Side-chain swaps in a minibinder against a DUF4440 protein

The target was a DUF4440 domain-containing protein, or possibly a single domain of it. Its binding site spanned a helix, several strands and neighboring loops, mixing hydrophobic side chains with histidines and arginines.

Target sequence: MNDTRAELLEFEQQRQQALIHADLPRLERMLADDLVHIHSTGLVHNKAQFLAHVQRMGGFVAIQRDAPDIRLEGDIAILSGDTRNRVRRLETGEEAERYGFSTLVLRRTSSGWQILLSQLTPHQV

Starting minibinder, 85 residues long: SLKGLTPEEAAAQPDKAILAFLIEEAEKSDDPRFKKVGEILKKNERVAKFGIADFRYVLKYGGVPPERAARDAILEVIIYLGLDQ

Co-folded model of the target and the binder:
């Protein structure tokens, strides 16, 4: 239990670093081939589309997140919680903060955990 | 208009034709974020190039009609412009 929780928290840290650095090879290994990624606008990407999105976007400026809630259901883990993601706007180059609720569904494989589903639900203000 | 073209035919259109289609589709929407994207696509070359590239990616991976590909490309541009806040 504690070892699995520690493993999942490390996975989450590696995910944040991969997104910040636009580390496409690492993301390729961390994302399931059948990934569903749901953007804040409701746009849905598969794995190839999401990797292309990260390549074109570049990395996040920063990601700030409290330790997520972790729920284990066999070979499935659900990580959820608030996140504050700093981005650089395409048009202006200004930094902005995207505040929302992140939901990740992970699947355990023989080579480790992979993200099966990711979704950011923006907090309405 | 790119309406009625296959995904392959639409992806093959010149940048200028794709951009005009994206602007048309953005301006038709009742969503003020789409309308704002339409305005920016007319004025900002970097955003226009991004939108064109994304439209082609959606056609490649989605195999969808050009109207749907434009909608999805505009939804992605909304994210990059921070209009989803």
């Amino acid at each position: 239990m504690n070892d699995t929780r520690a493993e999942l928290l490390e996975f989450e840290q590696q995910r944040q670093q991969a997104l910040i650095h636009a580390d496409l090879p690492r993301l390729e290994r961390m994302l399931a081939d059948d990934l569903v990624h749901i953007h804040s606008t409701g746009l849905v990407h598969n794995k190839a589309q999401f990797l292309a999105h990260v390549q074109r976007m570049g990395g996040f400026v920063a990601i700030q997140r409290d330790a997520p809630d972790i729920r284990l259901e066999g070979d499935i883990a659900i990580l959820s919680g608030d996140t504050r993601n700093r981005v650089r706007r395409l048009e202006t180059g200004e930094e902005a903060e995207r505040y929302g609720f992140s939901t990740l569904v992970l699947r355990r494989t023989s080579s480790g955990w992979q993200i099966l589903l990711s979704q950011l639900t923006p907090h309405q203000v | 208009s790119l309406k009625g073209l296959t995904p392959e035919e639409a992806a093959a259109q010149p940048d200028k034709a794709i951009l005009a289609f994206l602007i048309e589709e953005a301006e038709k929407s009742d969503d003020p974020r789409f309308k704002k994207v339409g305005e920016i696509l007319k004025k900002n070359e970097r955003v226009a190039k991004f939108g064109i590239a994304d439209f082609r990616y959606v056609l490649k991976y989605g195999g969808v009609p050009p109207e749907r590909a434009a909608r999805d490309a505009i939804l992605e541009v909304i994210i990059y412009l921070g209009l989803d806040q």

The binder faced this site mainly with its fourth and fifth helices. Each trial made one or two swaps in the best design so far, called the reference. All complexes were modeled, so the structures and outcomes are predictions rather than measurements.

1. The swaps were I79D in helix 5 and D84Y in the binder's tail, and the predicted hold on the target was looser. Aspartate at 79 traded isoleucine's packing against target H39 and T41 for a salt bridge to target R98. Tyrosine at 84 hydrogen-bonded to R98, but gave up a salt bridge there and a hydrogen bond to target S40. Either swap could have been responsible.

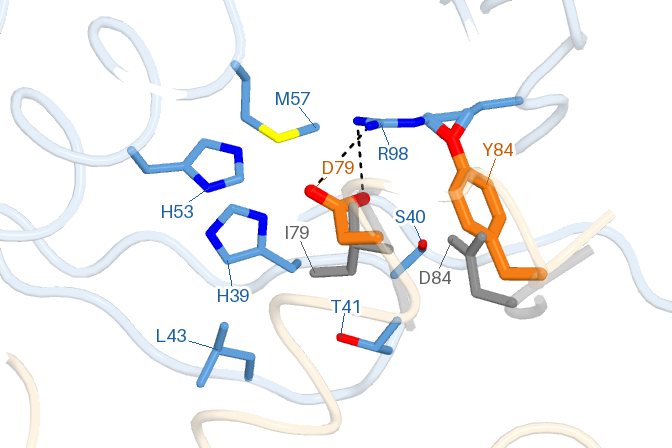
I79D and D84Y, with old side chains in gray, new ones in orange and target residues, including H39, S40, T41 and R98, in blue. Only one of the repeated predictions is pictured each time, with dashes for its possible hydrogen bonds; some don't hold up in repeat predictions, and the text doesn't count them.

2. Once Q85H was made, the modeled interaction was about as strong as in the reference. The binder's last residue had rested against target R98, whereas histidine found no lasting partner, suggesting that this contact mattered little.

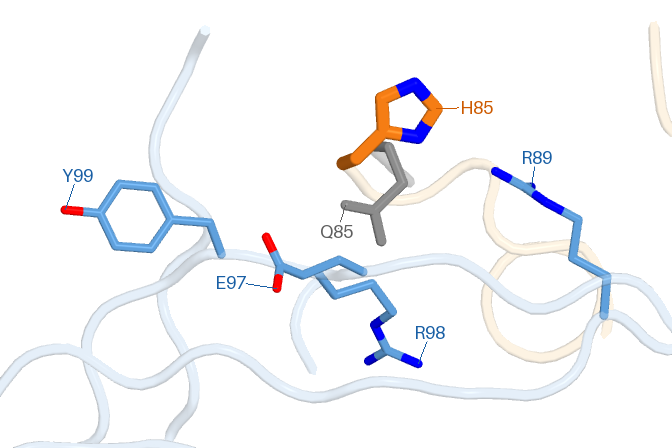
Q85H with target R89, E97, R98 and Y99.

3. With Y80M, the design became a tighter predicted binder. Methionine in helix 5 lost tyrosine's hydrogen bonds to target H53, but still lay against target M57 and L90 and kept the backbone hydrogen bond to L90. Binder N44 and R46 also gained hydrogen bonds to the backbone of target E91. A slimmer side chain may have let the binder settle better against that loop. Y80M was carried forward.

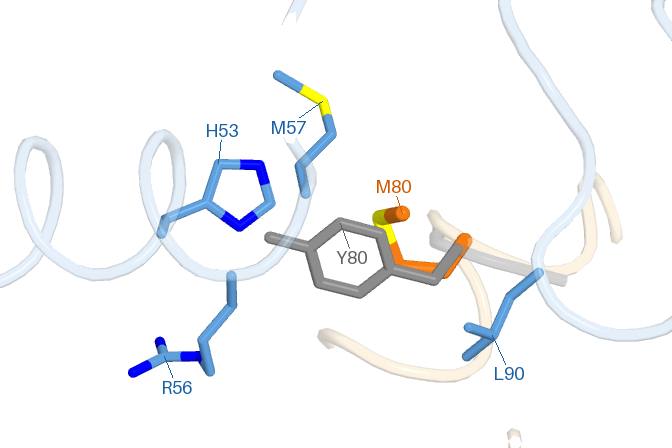
Y80M with target H53, R56, M57 and L90.

4. The swap was D54A, and the computed hold was tighter. Alanine in helix 4 still touched target R56, although aspartate's salt bridge to it was gone. The contacts do not explain the gain, though alanine generally favors a helix more than aspartate does. D54A joined the reference.

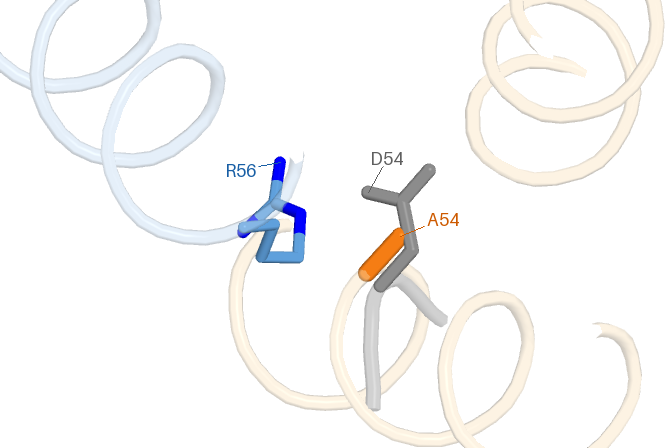
D54A with target R56.

5. After M80Q, the predicted interaction was essentially preserved. Glutamine matched methionine's contacts with target M57 and L90, including the backbone hydrogen bond, so the position seemed to accept a polar side chain of similar length. The reference kept M80.

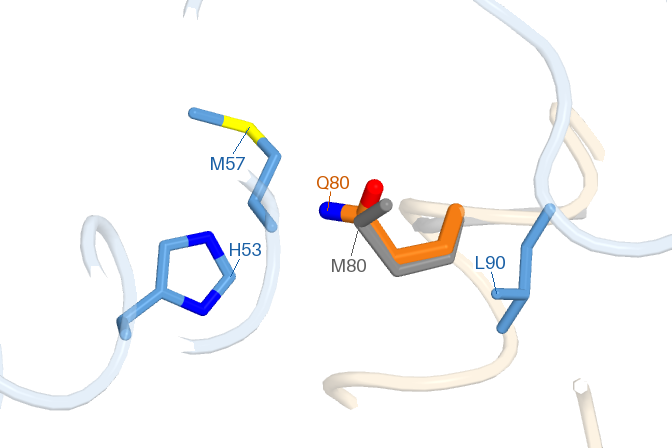
M80Q with target H53, M57 and L90.

6. Once R46A and I79D were introduced, the design became a far weaker predicted binder. Alanine in helix 4 touched target L90 but lost arginine's hydrogen bonds to the backbone of L90 and E91. Aspartate at 79 bonded to target H39, S40 and R98, while binder M80 lost its contact with target M57 and its backbone bond to L90. The new polar contacts apparently could not offset a poorer grip on the loop, though neither swap was tested alone.

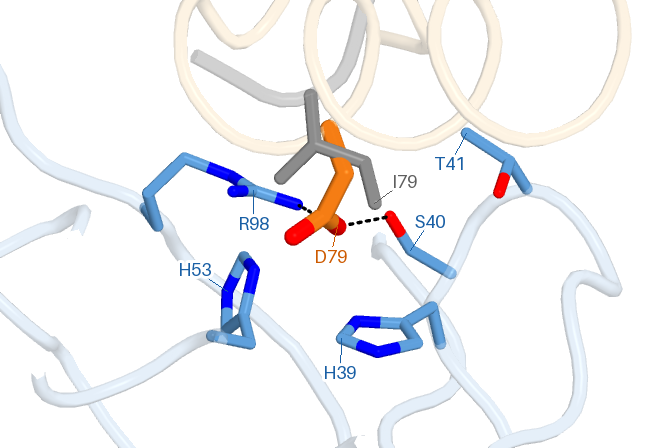
I79D with target H39, S40, T41, H53 and R98.

7. The swaps were R46A and L75M, and the modeled hold was looser. Methionine in helix 5 kept leucine's contacts with target T41 and L43 and added G42. However, the bonds from binder positions 46 and 80 to the target's L90 loop disappeared again, and binder V47 came away from L90. This recurring pattern casts suspicion on R46A without isolating it.

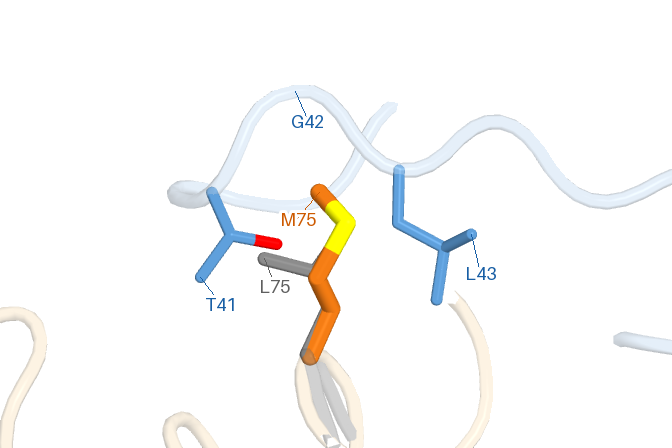
L75M with target T41, G42 and L43.

8. Once Y57D and I79E were made, the predicted interaction was strengthened. Aspartate in helix 4 let go of target A48 and Q49, stayed against A52 and formed a salt bridge with R56. Glutamate at 79 lost target T41 but added a hydrogen bond to its packing against target H39. Both acids found plausible polar partners, so the credit belongs to the pair. Both were carried forward.

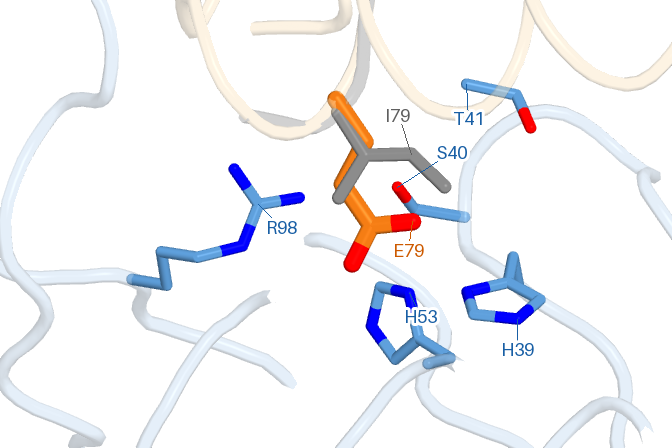
I79E with target H39, S40, T41, H53 and R98.

9. With M80Q introduced into this updated reference, the design was predicted to bind neither more tightly nor more weakly. Glutamine again reproduced methionine's contacts with target M57 and L90, even with glutamate now next door. M80 stayed.

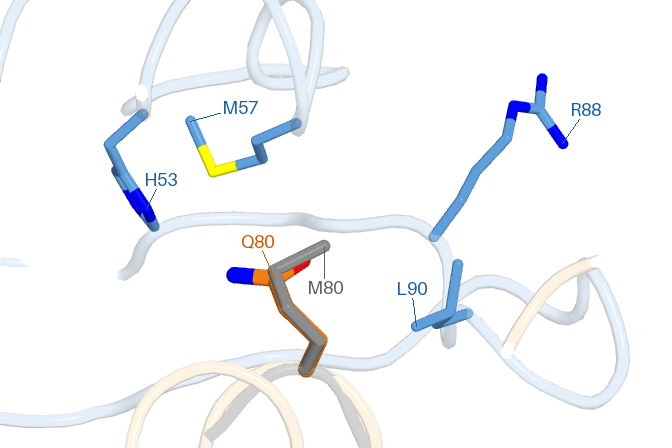
M80Q with target H53, M57, R88 and L90.

10. The swap was L75W, and the computed hold was about the same. Leucine touched target L43 in this reference, and tryptophan reached T41 as well. There seemed to be room for a large ring but no reward for it, and L75 was retained.

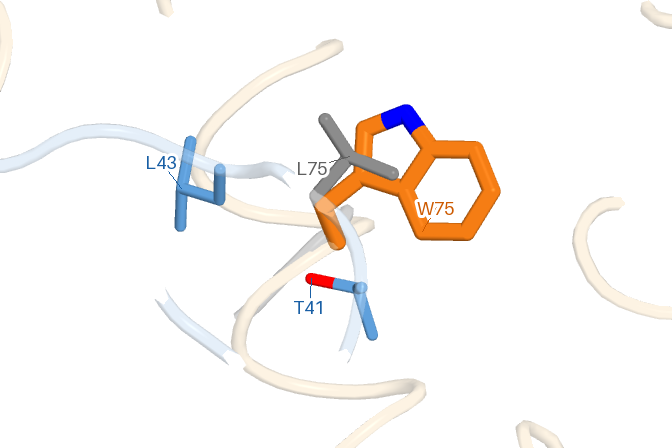
L75W with target T41 and L43.

11. Once G62S was made, the modeled interaction remained level with the reference. Glycine in helix 4 had only grazed target Q49, while serine hydrogen-bonded to it. Such a bond may do little more than replace one with water. The swap was not kept.

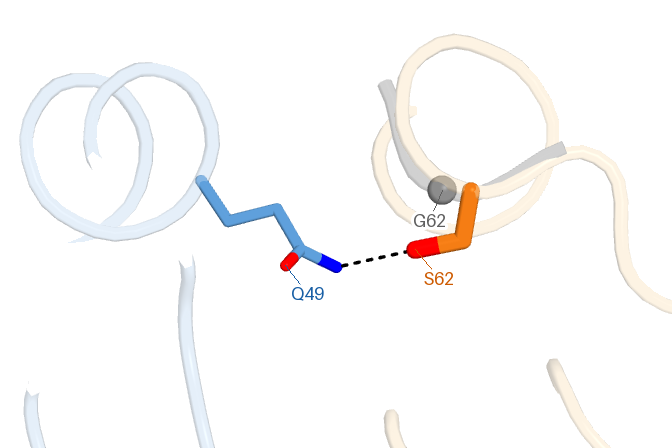
G62S with target Q49.

12. Introducing M80N made the design neither a tighter nor a weaker predicted binder. The shorter asparagine lost target M57, but still touched L90, bonded to its backbone and used its own backbone to bond to target R89. Those polar contacts may have compensated for the lost packing. The reference was unchanged.

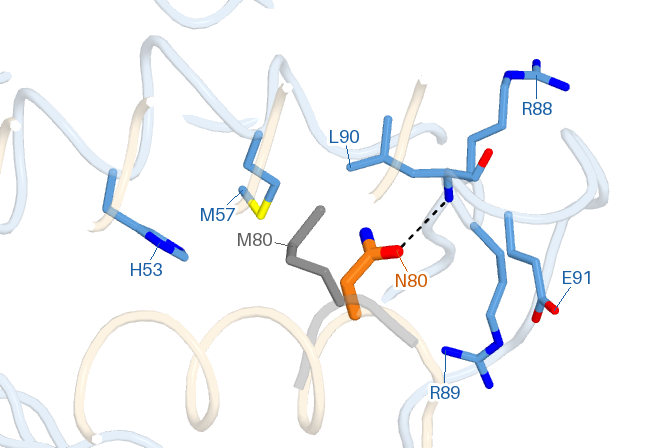
M80N with target M57, R89, L90 and their neighbors.

13. The swaps were L75F and E76Q, both in helix 5, and the predicted hold was looser. Phenylalanine rested on target T41 in place of L43. Glutamine retained glutamate's contacts with target L43, H45 and H53, but the salt bridge to R56 became a hydrogen bond. Losing the charge is a plausible cause, although the shifted packing at 75 could also have contributed.

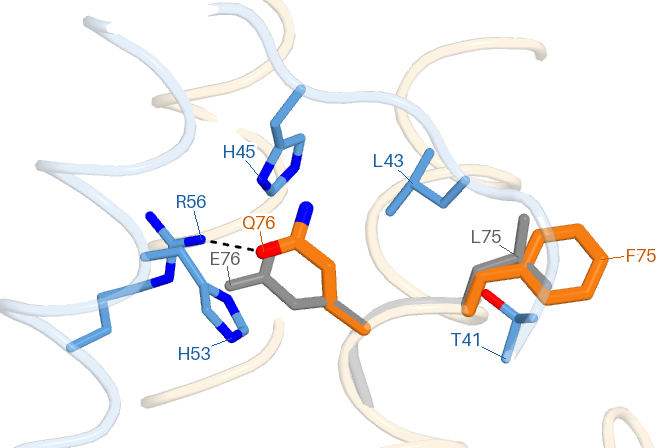
L75F and E76Q with target T41, L43, H45, H53 and R56.

14. After Q85W, the computed interaction was about as strong as before. Glutamine had bonded to target R89, whereas tryptophan bonded to target S40 and spread across R98, Y99, G100, L120 and P122. Nearby binder residues also gained contacts, but binder D84 lost its salt bridge to target R98. Gains and losses may have canceled, and Q85 stayed.

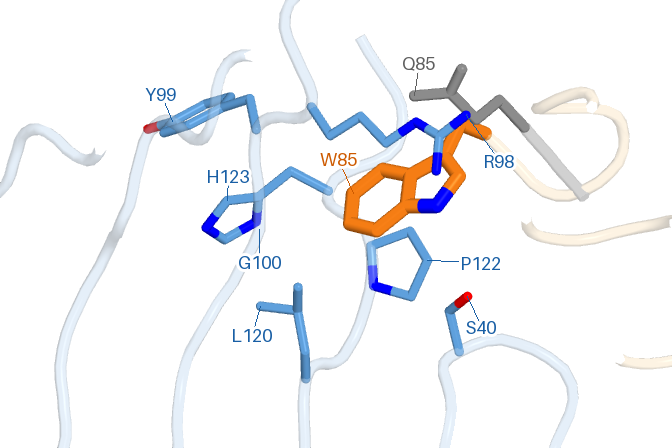
Q85W with target S40, R98, Y99, G100, L120, P122 and H123.

15. With R46K, the design was expected to bind about as well as the reference. Lysine lay against target L90 without arginine's hydrogen bonds to the loop backbone, and binder N44 lost its bond to target E91. Those bonds therefore looked dispensable, and a long or positively charged side chain may be what alanine had lacked. R46 was retained.

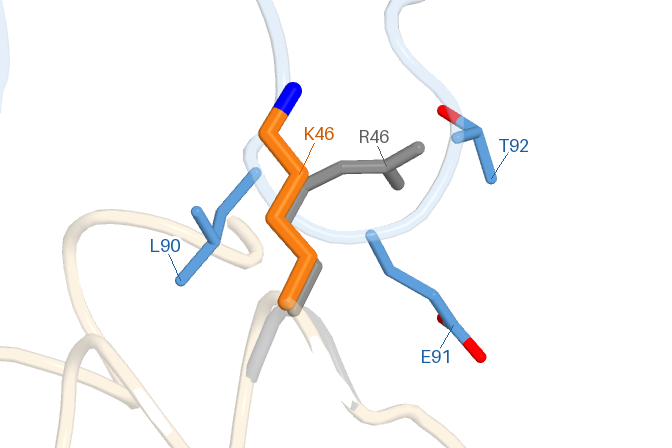
R46K with target L90, E91 and T92.

16. The swap was E76Y, and the modeled hold was far looser. Tyrosine still touched target L43, H45 and H53 and hydrogen-bonded to H53 and R56, but the salt bridge was gone. Binder N44 and R46 also lost their bonds to target E91, and binder A54 left target R56. Together with trial 13, this suggests that the negative charge mattered, with the bulky ring perhaps adding to the cost.

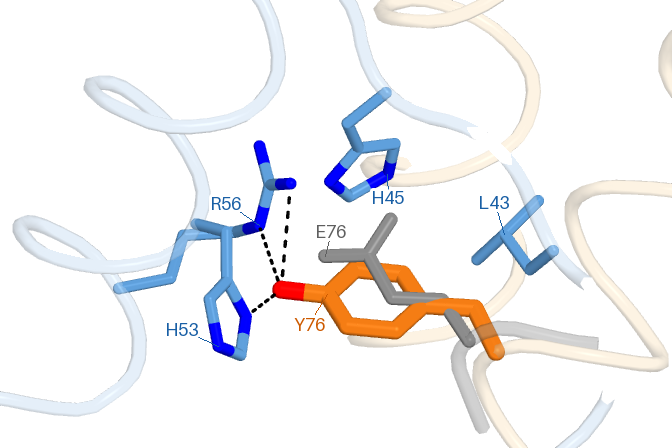
E76Y with target L43, H45, H53 and R56.

17. Once F50Y was made, the predicted interaction was preserved. Either ring in helix 4 sat against target R56 and L90, and the added hydroxyl found no hydrogen-bond partner on the target. The reference kept F50.

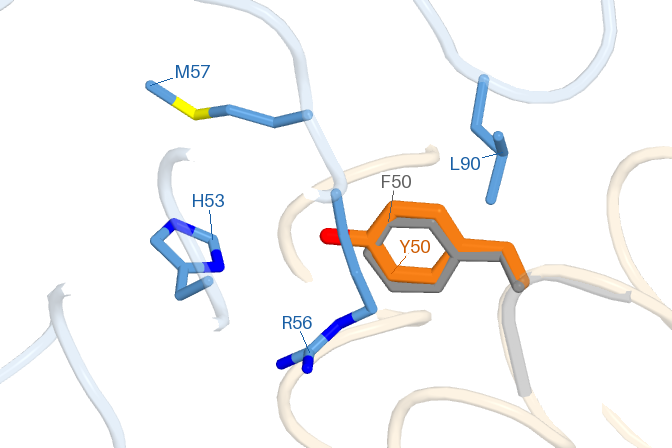
F50Y with target H53, R56, M57 and L90.

18. With I78V, the design was neither a tighter nor a weaker binder in the prediction. Both side chains in helix 5 only brushed target T41, so trimming a carbon probably removed little of value. The swap was not adopted.

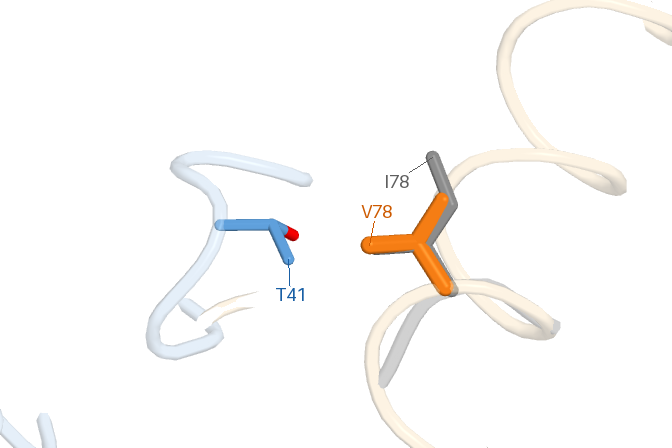
I78V with target T41.

The best design overall was the reference established in trial 8, carrying D54A, Y57D, I79E and Y80M. It was predicted to bind far better than the start, and its interface was modeled with confidence.

Final sequence: SLKGLTPEEAAAQPDKAILAFLIEEAEKSDDPRFKKVGEILKKNERVAKFGIAAFRDVLKYGGVPPERAARDAILEVIEMLGLDQ

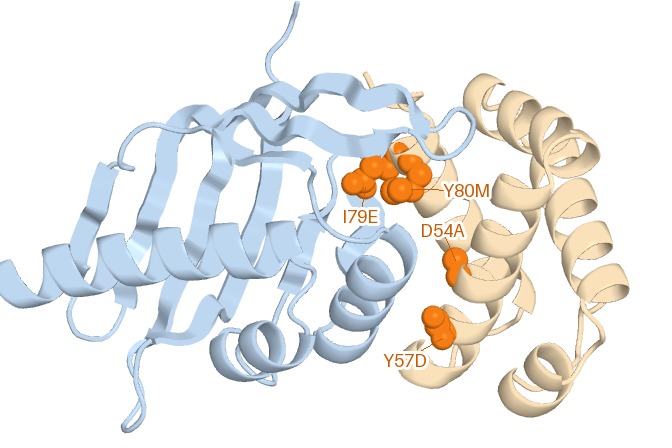
The final complex, with the target in pale blue, the binder in pale orange and the side chains changed from the start as orange spheres.

Against this target, the predictions favor a binder that surrounds target R56 with both charge and packing. The clearest preference was for glutamate at binder position 76, which paired with R56 and bonded to target H53. An aromatic ring at binder position 50 and alanine at 54 supplied the packing. Aspartate at 57, also facing R56, and glutamate at 79, facing target H39, were favored as a pair.

The predictions also favor a close fit to the target's L90 and E91 loop, where binder I40, N44, V47 and L81 made contact. Arginine or lysine served at binder position 46. At 80, methionine beat tyrosine, and glutamine and asparagine matched methionine, pointing to modest size more than hydrophobicity.

The choices to avoid are a neutral residue at binder position 76, especially tyrosine, and, on the less certain evidence of paired swaps, alanine at 46, aspartate at 79 and tyrosine at 84. Extra contacts from positions 62, 75 and 85 brought no predicted gain.